How can a small protein hold on to a surface that is part greasy and part charged? This site on the delta subunit of ATP synthase, from the Bacteroidota/Chlorobiota group, mixes valines and leucines with lysines and arginines, so a binder has to suit both kinds of chemistry.

Target: MADGQITRRYAQALYEEARDQGHLSMVDEDVAFLRESLDQAPQLERVLKSPVVPRKKKQGVLDSLVKPRVGALTYRFVELLLSKDREEMLERMLRAYRTLRDRQEGIVEAEVRTAHPLSGEEGARLEEAVGRITGKPNVRLQTEREPDLIGGVVVRVGDTVYDGSVRHQLASLRDRLARRADVAAGAMNTDYPDNGNAGGNEAPADGAGNADTGNASDRHDEGA

Starting 64-residue minibinder: SIDLDAYDVTIVEEGERMSQEEAERYNPMPLGRSPDGKTLYAFLYRKDNPSLENAEFVAMEPKQ

Co-folded model of the target and the binder:
Amino acid sequence: MADGQITRRYAQALYEEARDQGHLSMVDEDVAFLRESLDQAPQLERVLKSPVVPRKKKQGVLDSLVKPRVGALTYRFVELLLSKDREEMLERMLRAYRTLRDRQEGIVEAEVRTAHPLSGEEGARLEEAVGRITGKPNVRLQTEREPDLIGGVVVRVGDTVYDGSVRHQLASLRDRLARRADVAAGAMNTDYPDNGNAGGNEAPADGAGNADTGNASDRHDEGA
Amino acid sequence: SIDLDAYDVTIVEEGERMSQEEAERYNPMPLGRSPDGKTLYAFLYRKDNPSLENAEFVAMEPKQ
């Protein structure tokens, strides 16, 4: 609870300083780089999170692996976390910063869990679907491989979860999105491929009118 | 696994070269590379007492 609030305060402070100095683009790039680096180097994060590694050694690690790859403002902020014994929060702060920036840019982030990687076309279709559901102009997919997930995909947007592990639910989502503004929508809906009644039991009025995220009125059975 | 014998090993905090004999007492845990790719940074765990508390932070450069 309190950690989430502290994390947000640090992210806000980094944003405000980057904005005030005209360095938003550089700090945005630095944050993206650091998030990728921590994701690809779990031992680095393990060292930073360890309470038994002396601060002097953590400083050396940061000076060696982070300092030469980021701008001075970003690095001073990383050093601020270390000076406050909050370096374990680095990954969470970077995430909070990206979320803040996404919100300001009208970007929505969708977490996608699949048993196997999405193709480029599947990813593009999913981005378009999420954009239509949320009304947001830009969508970023964050994919996670979940081998135990049987035959499906789970998509989370904000507080709303779309569980595609049941074929019916995924088909319903696909049909609703196809009816909106897809250039191919007119060709699809007249053939009755797997939706036996016109409009089916999908009652778009519930979904269209009620959800900030497009969730509650979807009746997708996922209970989002 | 990484062969420490193939590297010149320097303790970053102190700037001291670690002898090959002393390096044999450790197992490396790589952390990442310098931007030019020439240096591998690692924590060295003592073989007789493997702990992050006692690990050495080192810069490793291939010999030559």

All structures and binding effects here are computed, and only experiments could confirm them. Each mutant alters the binder and is compared with the reference, the best design so far.

## Positions 13 and 34

Binder Glu13 forms a salt bridge with target Lys56, and binder Ser34 makes a backbone hydrogen bond to target Arg69. What does p.Glu13Arg + p.Ser34Ile do?

Result: Predicted binding is far weaker, with no reliable pose. Arginine may repel the lysine, though the isoleucine could also contribute.

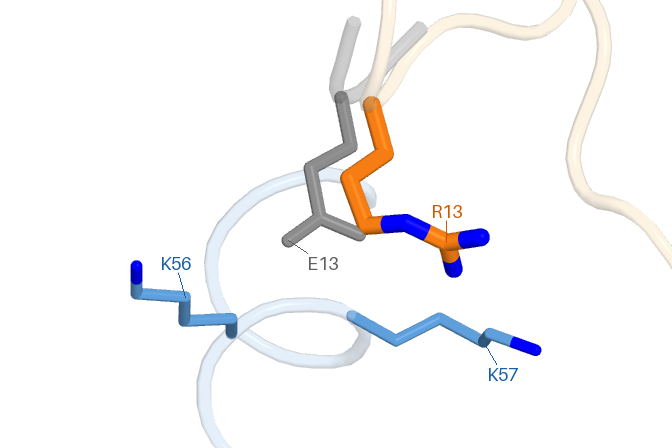
The p.Glu13Arg site near target Lys56 and Lys57, with the old side chain gray, the new one orange and target residues blue. Here and below, any dashes link polar atoms that lie close in one sampled model; some don't hold up in repeat predictions, and the text doesn't count them.

## Positions 24 and 38

Neither helical Glu24 nor loop Lys38 steadily touches the target. Does p.Glu24Arg + p.Lys38Arg matter?

Result: The mutant scores level with the reference. Both arginines also stay clear of the interface, which probably explains why.

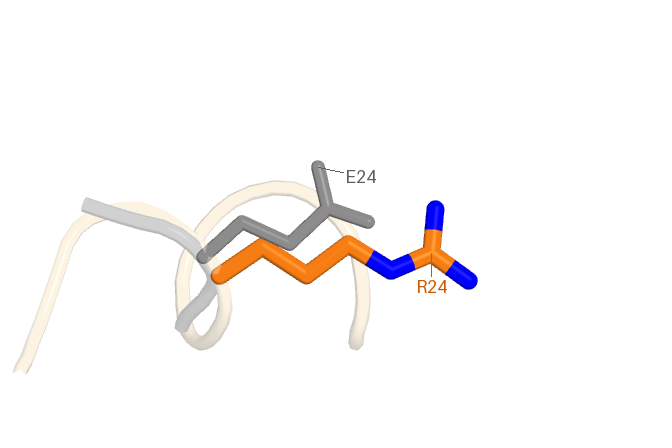
The p.Glu24Arg site, with no target residue close enough to draw.

## Positions 29 and 35

Met29 rests against target Gln43, and Pro35 against target Pro68 and Arg69. How does p.Met29Gln + p.Pro35Glu fare?

Result: It scores below the reference. Gln29 still meets Gln43, but Glu35 touches only Arg69. Binder Leu31 gains target Leu44, while binder Tyr45 loses its hydrogen bond to target Arg46. Proline's rigid ring may suit this loop better than a charge.

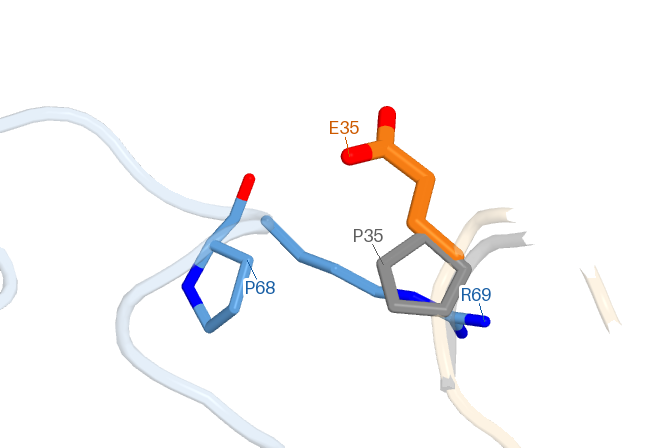
The p.Pro35Glu site beside target Pro68 and Arg69.

## Positions 12 and 32

Val12 grazes target Ser64, and Gly32 grazes target Leu65. What follows from p.Val12Lys + p.Gly32Leu?

Result: No convincing complex emerges, and predicted binding is much weaker. Leucine may not fit where glycine sat, or the new lysine may be unwelcome near a positive surface.

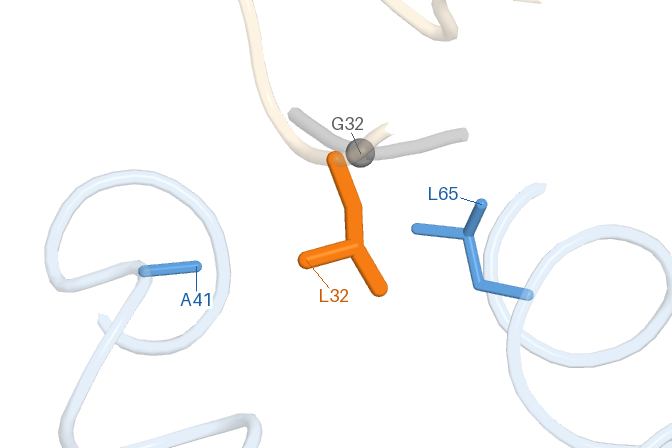
The p.Gly32Leu site with target Ala41 and Leu65.

## Positions 31 and 56

Leu31, on the binder's second strand, packs against target Gln43, Val47 and Val61, while Glu56 brushes target Lys57. What about p.Leu31Met + p.Glu56Gln?

Result: This pair scores far below the reference. The pose shifts, and Met31 trades both valines for target Leu65. The Glu13 salt bridge goes, as do the contacts of binder Pro35 with target Arg69 and binder Phe43 with target Val53. Altered packing and the lost negative charge may both matter.

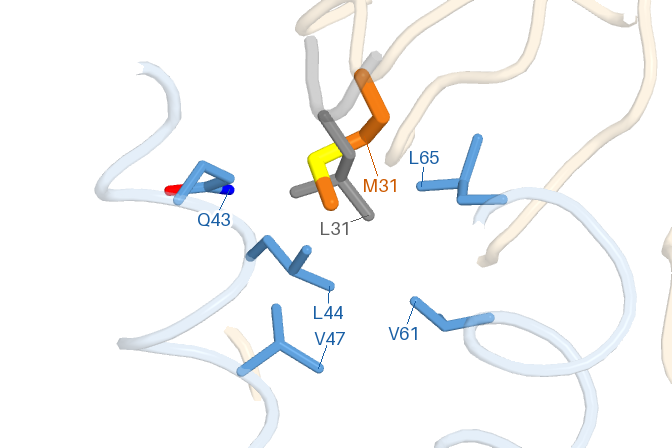
The p.Leu31Met site among target Gln43, Leu44, Val47, Val61 and Leu65.

## Positions 31 and 57

Like Leu31, Phe57 touches target Val61, and it also covers target Gly60 and Ser64. How does p.Leu31Met + p.Phe57His compare?

Result: Predicted binding is weaker. Met31 lets go of Val47, and His57 no longer reaches Ser64. Flexible methionine and the smaller, polar histidine probably cover this surface less well.

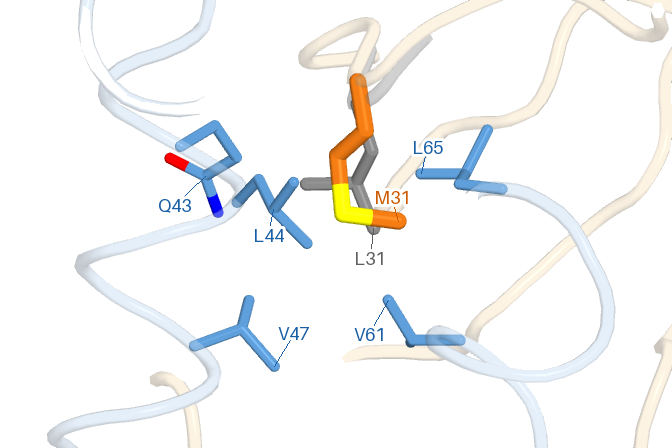
The p.Leu31Met site facing target Gln43, Val47 and Val61.

## Positions 41 and 57

Tyr41 lies against target Ser64 and Leu65, along the same helix that Phe57 touches. What happens with p.Tyr41Thr + p.Phe57Tyr?

Result: The mutant scores well below the reference and lacks a dependable pose. Threonine removes a broad ring, plausibly a larger disturbance than adding a hydroxyl at 57.

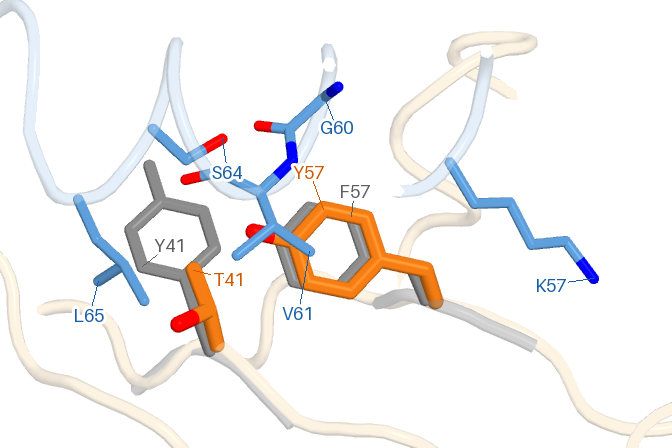
The p.Phe57Tyr and p.Tyr41Thr sites, overlaid on the earlier pose, with target Lys57, Gly60, Val61, Ser64 and Leu65.

## Positions 41 and 55

Tyr41 covers target Ser64 and Leu65, and loop residue Ala55 makes a backbone hydrogen bond to target Lys57. Where does p.Tyr41Gln + p.Ala55Gln land?

Result: Predicted binding is far weaker, with the placement uncertain. Both replacements of Tyr41 have now fared badly, suggesting its ring matters, though neither was tested alone.

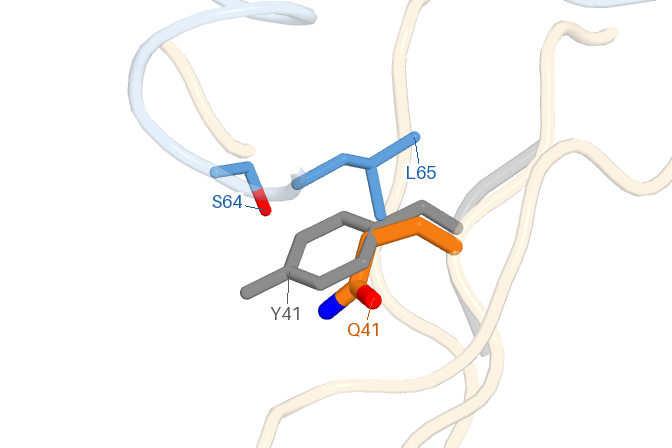
The p.Tyr41Gln site beside target Ser64 and Leu65.

## Positions 31 and 56 again

Leu31 sits against target Gln43, Val47 and Val61, and Glu56 skims target Lys57. What does p.Leu31Phe + p.Glu56Ala bring?

Result: It scores far below the reference, without a trustworthy pose. Phenylalanine may be too bulky for leucine's place, and a negative charge near the lysine is again gone.

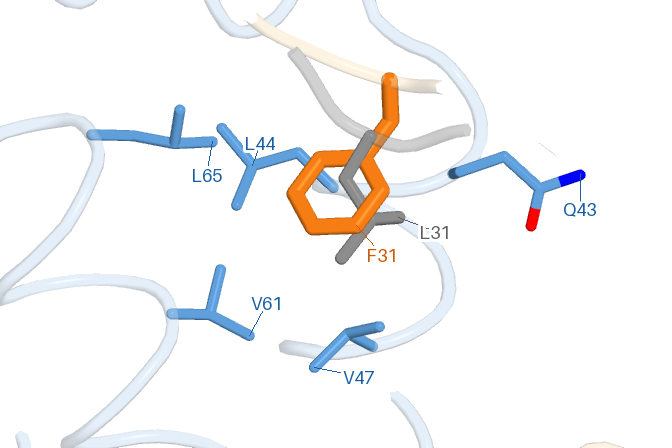
The p.Leu31Phe site among target Gln43, Leu44, Val47, Val61 and Leu65.

## Positions 13 and 52

Glu13 pairs with target Lys56, and loop residue Leu52 touches target Val53. How does p.Glu13Gln + p.Leu52Trp perform?

Result: Predicted binding is much weaker. Gln13 swaps the salt bridge for a hydrogen bond to the Lys56 backbone. Trp52 spreads over target Val47, Val52 and Val53, but binder Phe43, Tyr45 and Glu53 lose their links to target Val53, Arg46 and Val52, respectively. Tryptophan may gain its contacts at its neighbors' expense.

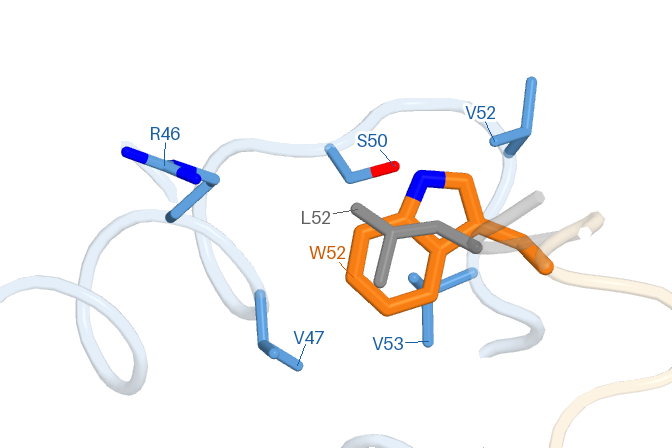
The p.Leu52Trp site with target Arg46, Val47, Ser50, Val52 and Val53.

## Positions 33 and 57

Arg33 makes a backbone hydrogen bond to target Arg69, and Phe57 lies over target Gly60, Val61 and Ser64. What comes of p.Arg33Tyr + p.Phe57Tyr?

Result: Predicted binding is stronger, and this becomes the reference. Tyr33 keeps the backbone bond while removing a positive charge near Arg69. Tyr57 still packs on Gly60 and Val61 and now hydrogen-bonds to Ser64. Either could help, and the earlier setback with Tyr57 probably owed more to Thr41.

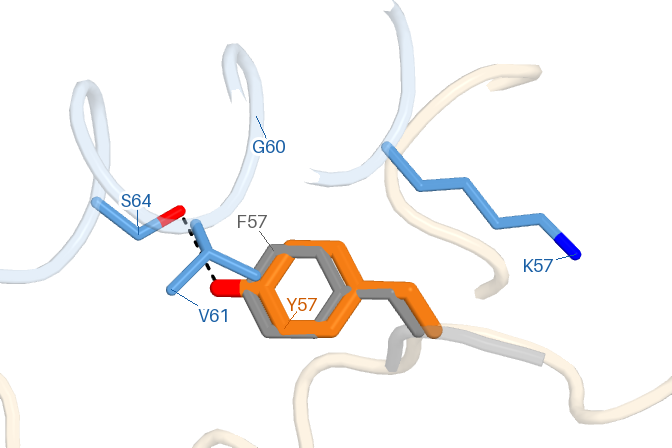
The p.Phe57Tyr site with target Lys57, Gly60, Val61 and Ser64.

## Positions 12 and 53

Val12 now has no steady target contact, while Glu53 leans on target Val52. What is the effect of p.Val12Ala + p.Glu53Asp?

Result: The mutant scores below the new reference. Asp53 still touches Val52, but binder Glu13 loses its salt bridge to target Lys56 and picks up contact with target Lys57. Trimming neighboring Val12 may have let that loop move.

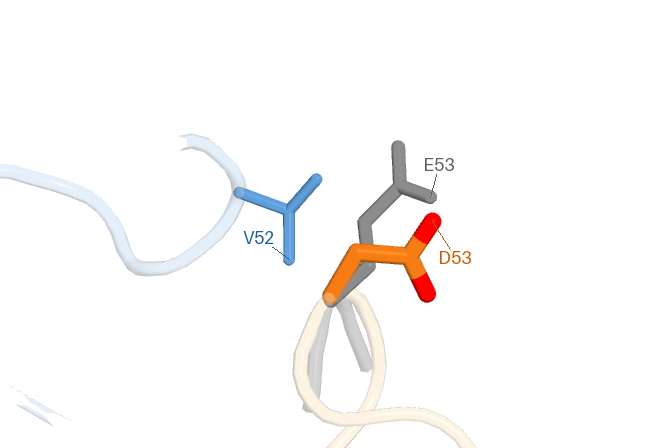
The p.Glu53Asp site beside target Val52.

## Positions 29 and 55

Met29 touches target Gln43, and Ala55 bonds through the backbone to target Lys57. How does p.Met29Phe + p.Ala55Trp turn out?

Result: Predicted binding is far weaker, and no pose is convincing. Either ring could crowd the interface. Both larger replacements of Ala55 have accompanied steep declines, hinting at limited room there.

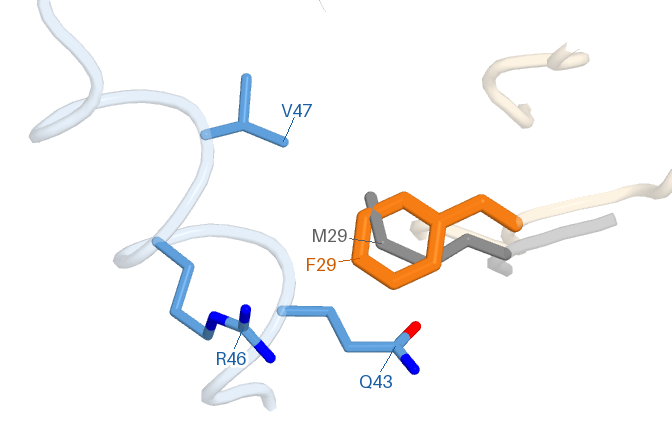
The p.Met29Phe site near target Gln43, Arg46 and Val47.

## Positions 30 and 57

Pro30 just reaches target Gln43, while Tyr57 covers target Gly60 and Val61 and bonds to Ser64. What does p.Pro30Gln + p.Tyr57Thr change?

Result: With no reliable placement, it scores far below the reference. Threonine keeps a hydroxyl but probably lacks the ring's reach, and losing proline may also reshape the second strand.

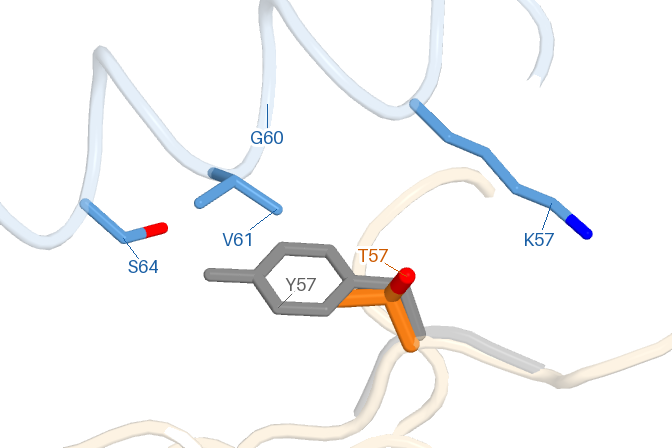
The p.Tyr57Thr site, overlaid on the earlier pose, with target Lys57, Gly60, Val61 and Ser64.

## Positions 14 and 45

Glu14 makes no steady target contact, and Tyr45 now only grazes target Arg46. Where does p.Glu14Thr + p.Tyr45Thr come out?

Result: It scores above the reference and replaces it. Neither threonine steadily touches the target, so the contacts do not explain the gain. Threonine's liking for strands might help at 45.

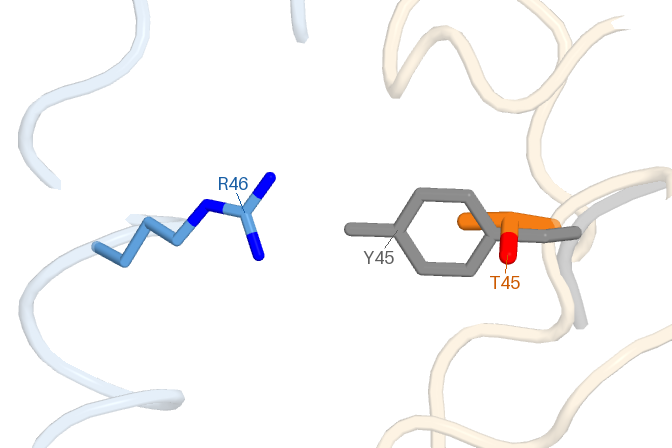
The p.Tyr45Thr site near target Arg46.

## Positions 24 and 60

Neither Glu24 nor Met60, on the fourth strand, keeps contact with the target. Does p.Glu24Arg + p.Met60Leu make a difference?

Result: Predicted binding is essentially unchanged, and the reference stays. Both new residues remain off the interface.

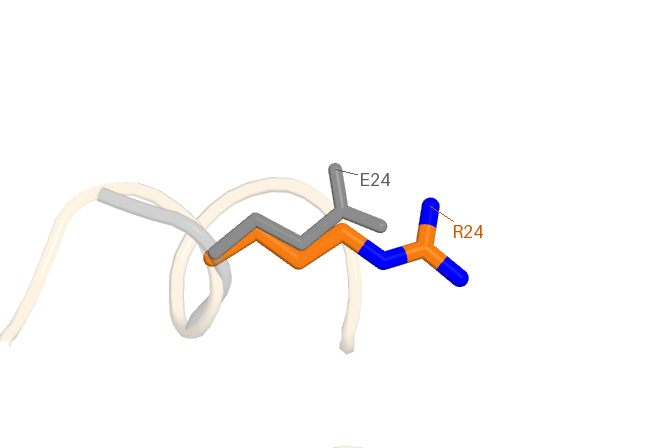
The p.Glu24Arg site, with no target residue near enough to show.

## What this target wants

The best design carries p.Glu14Thr + p.Arg33Tyr + p.Tyr45Thr + p.Phe57Tyr. Its modelled interface is confident, and its predicted binding is far stronger than that of the starting design.

Final sequence: SIDLDAYDVTIVETGERMSQEEAERYNPMPLGYSPDGKTLYAFLTRKDNPSLENAEYVAMEPKQ

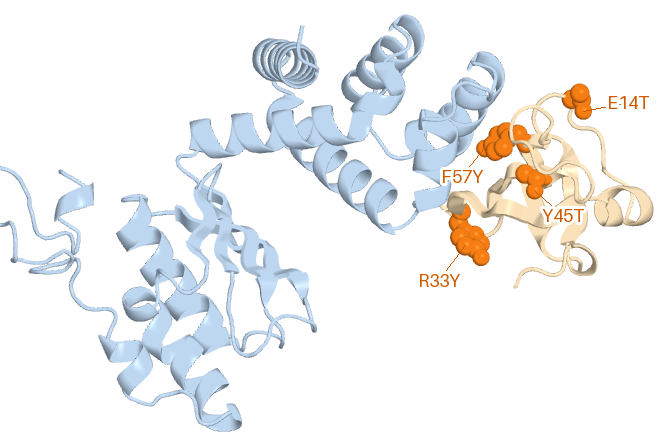
The final complex, with the target pale blue, the binder pale orange and side chains that differ from the start as orange spheres.

Mutations always came in pairs, so lessons about single positions remain inferences. The predictions favor a hydrophobic center on the binder's strands: Leu31 and Phe43 over target Val47 and Val61, Tyr41 against target Ser64 and Leu65, and Tyr57 covering target Gly60 and Val61 while hydrogen-bonding to Ser64.

Around that center, they favor negative Glu13 opposite target Lys56, small Ala55 at target Lys57, and backbone hydrogen bonds from Tyr33 and Ser34 to target Arg69. Met29, Pro35, Leu52 and Glu53 complete the rim, touching target Gln43, Pro68, Val53 and Val52, respectively. Threonines suit binder positions 14 and 45, for reasons that remain unclear.

The predictions argue against losing the salt bridge, removing the rings at binder positions 41 and 57, replacing Leu31 even with another hydrophobic residue, or adding bulk at 32, 52 and 55.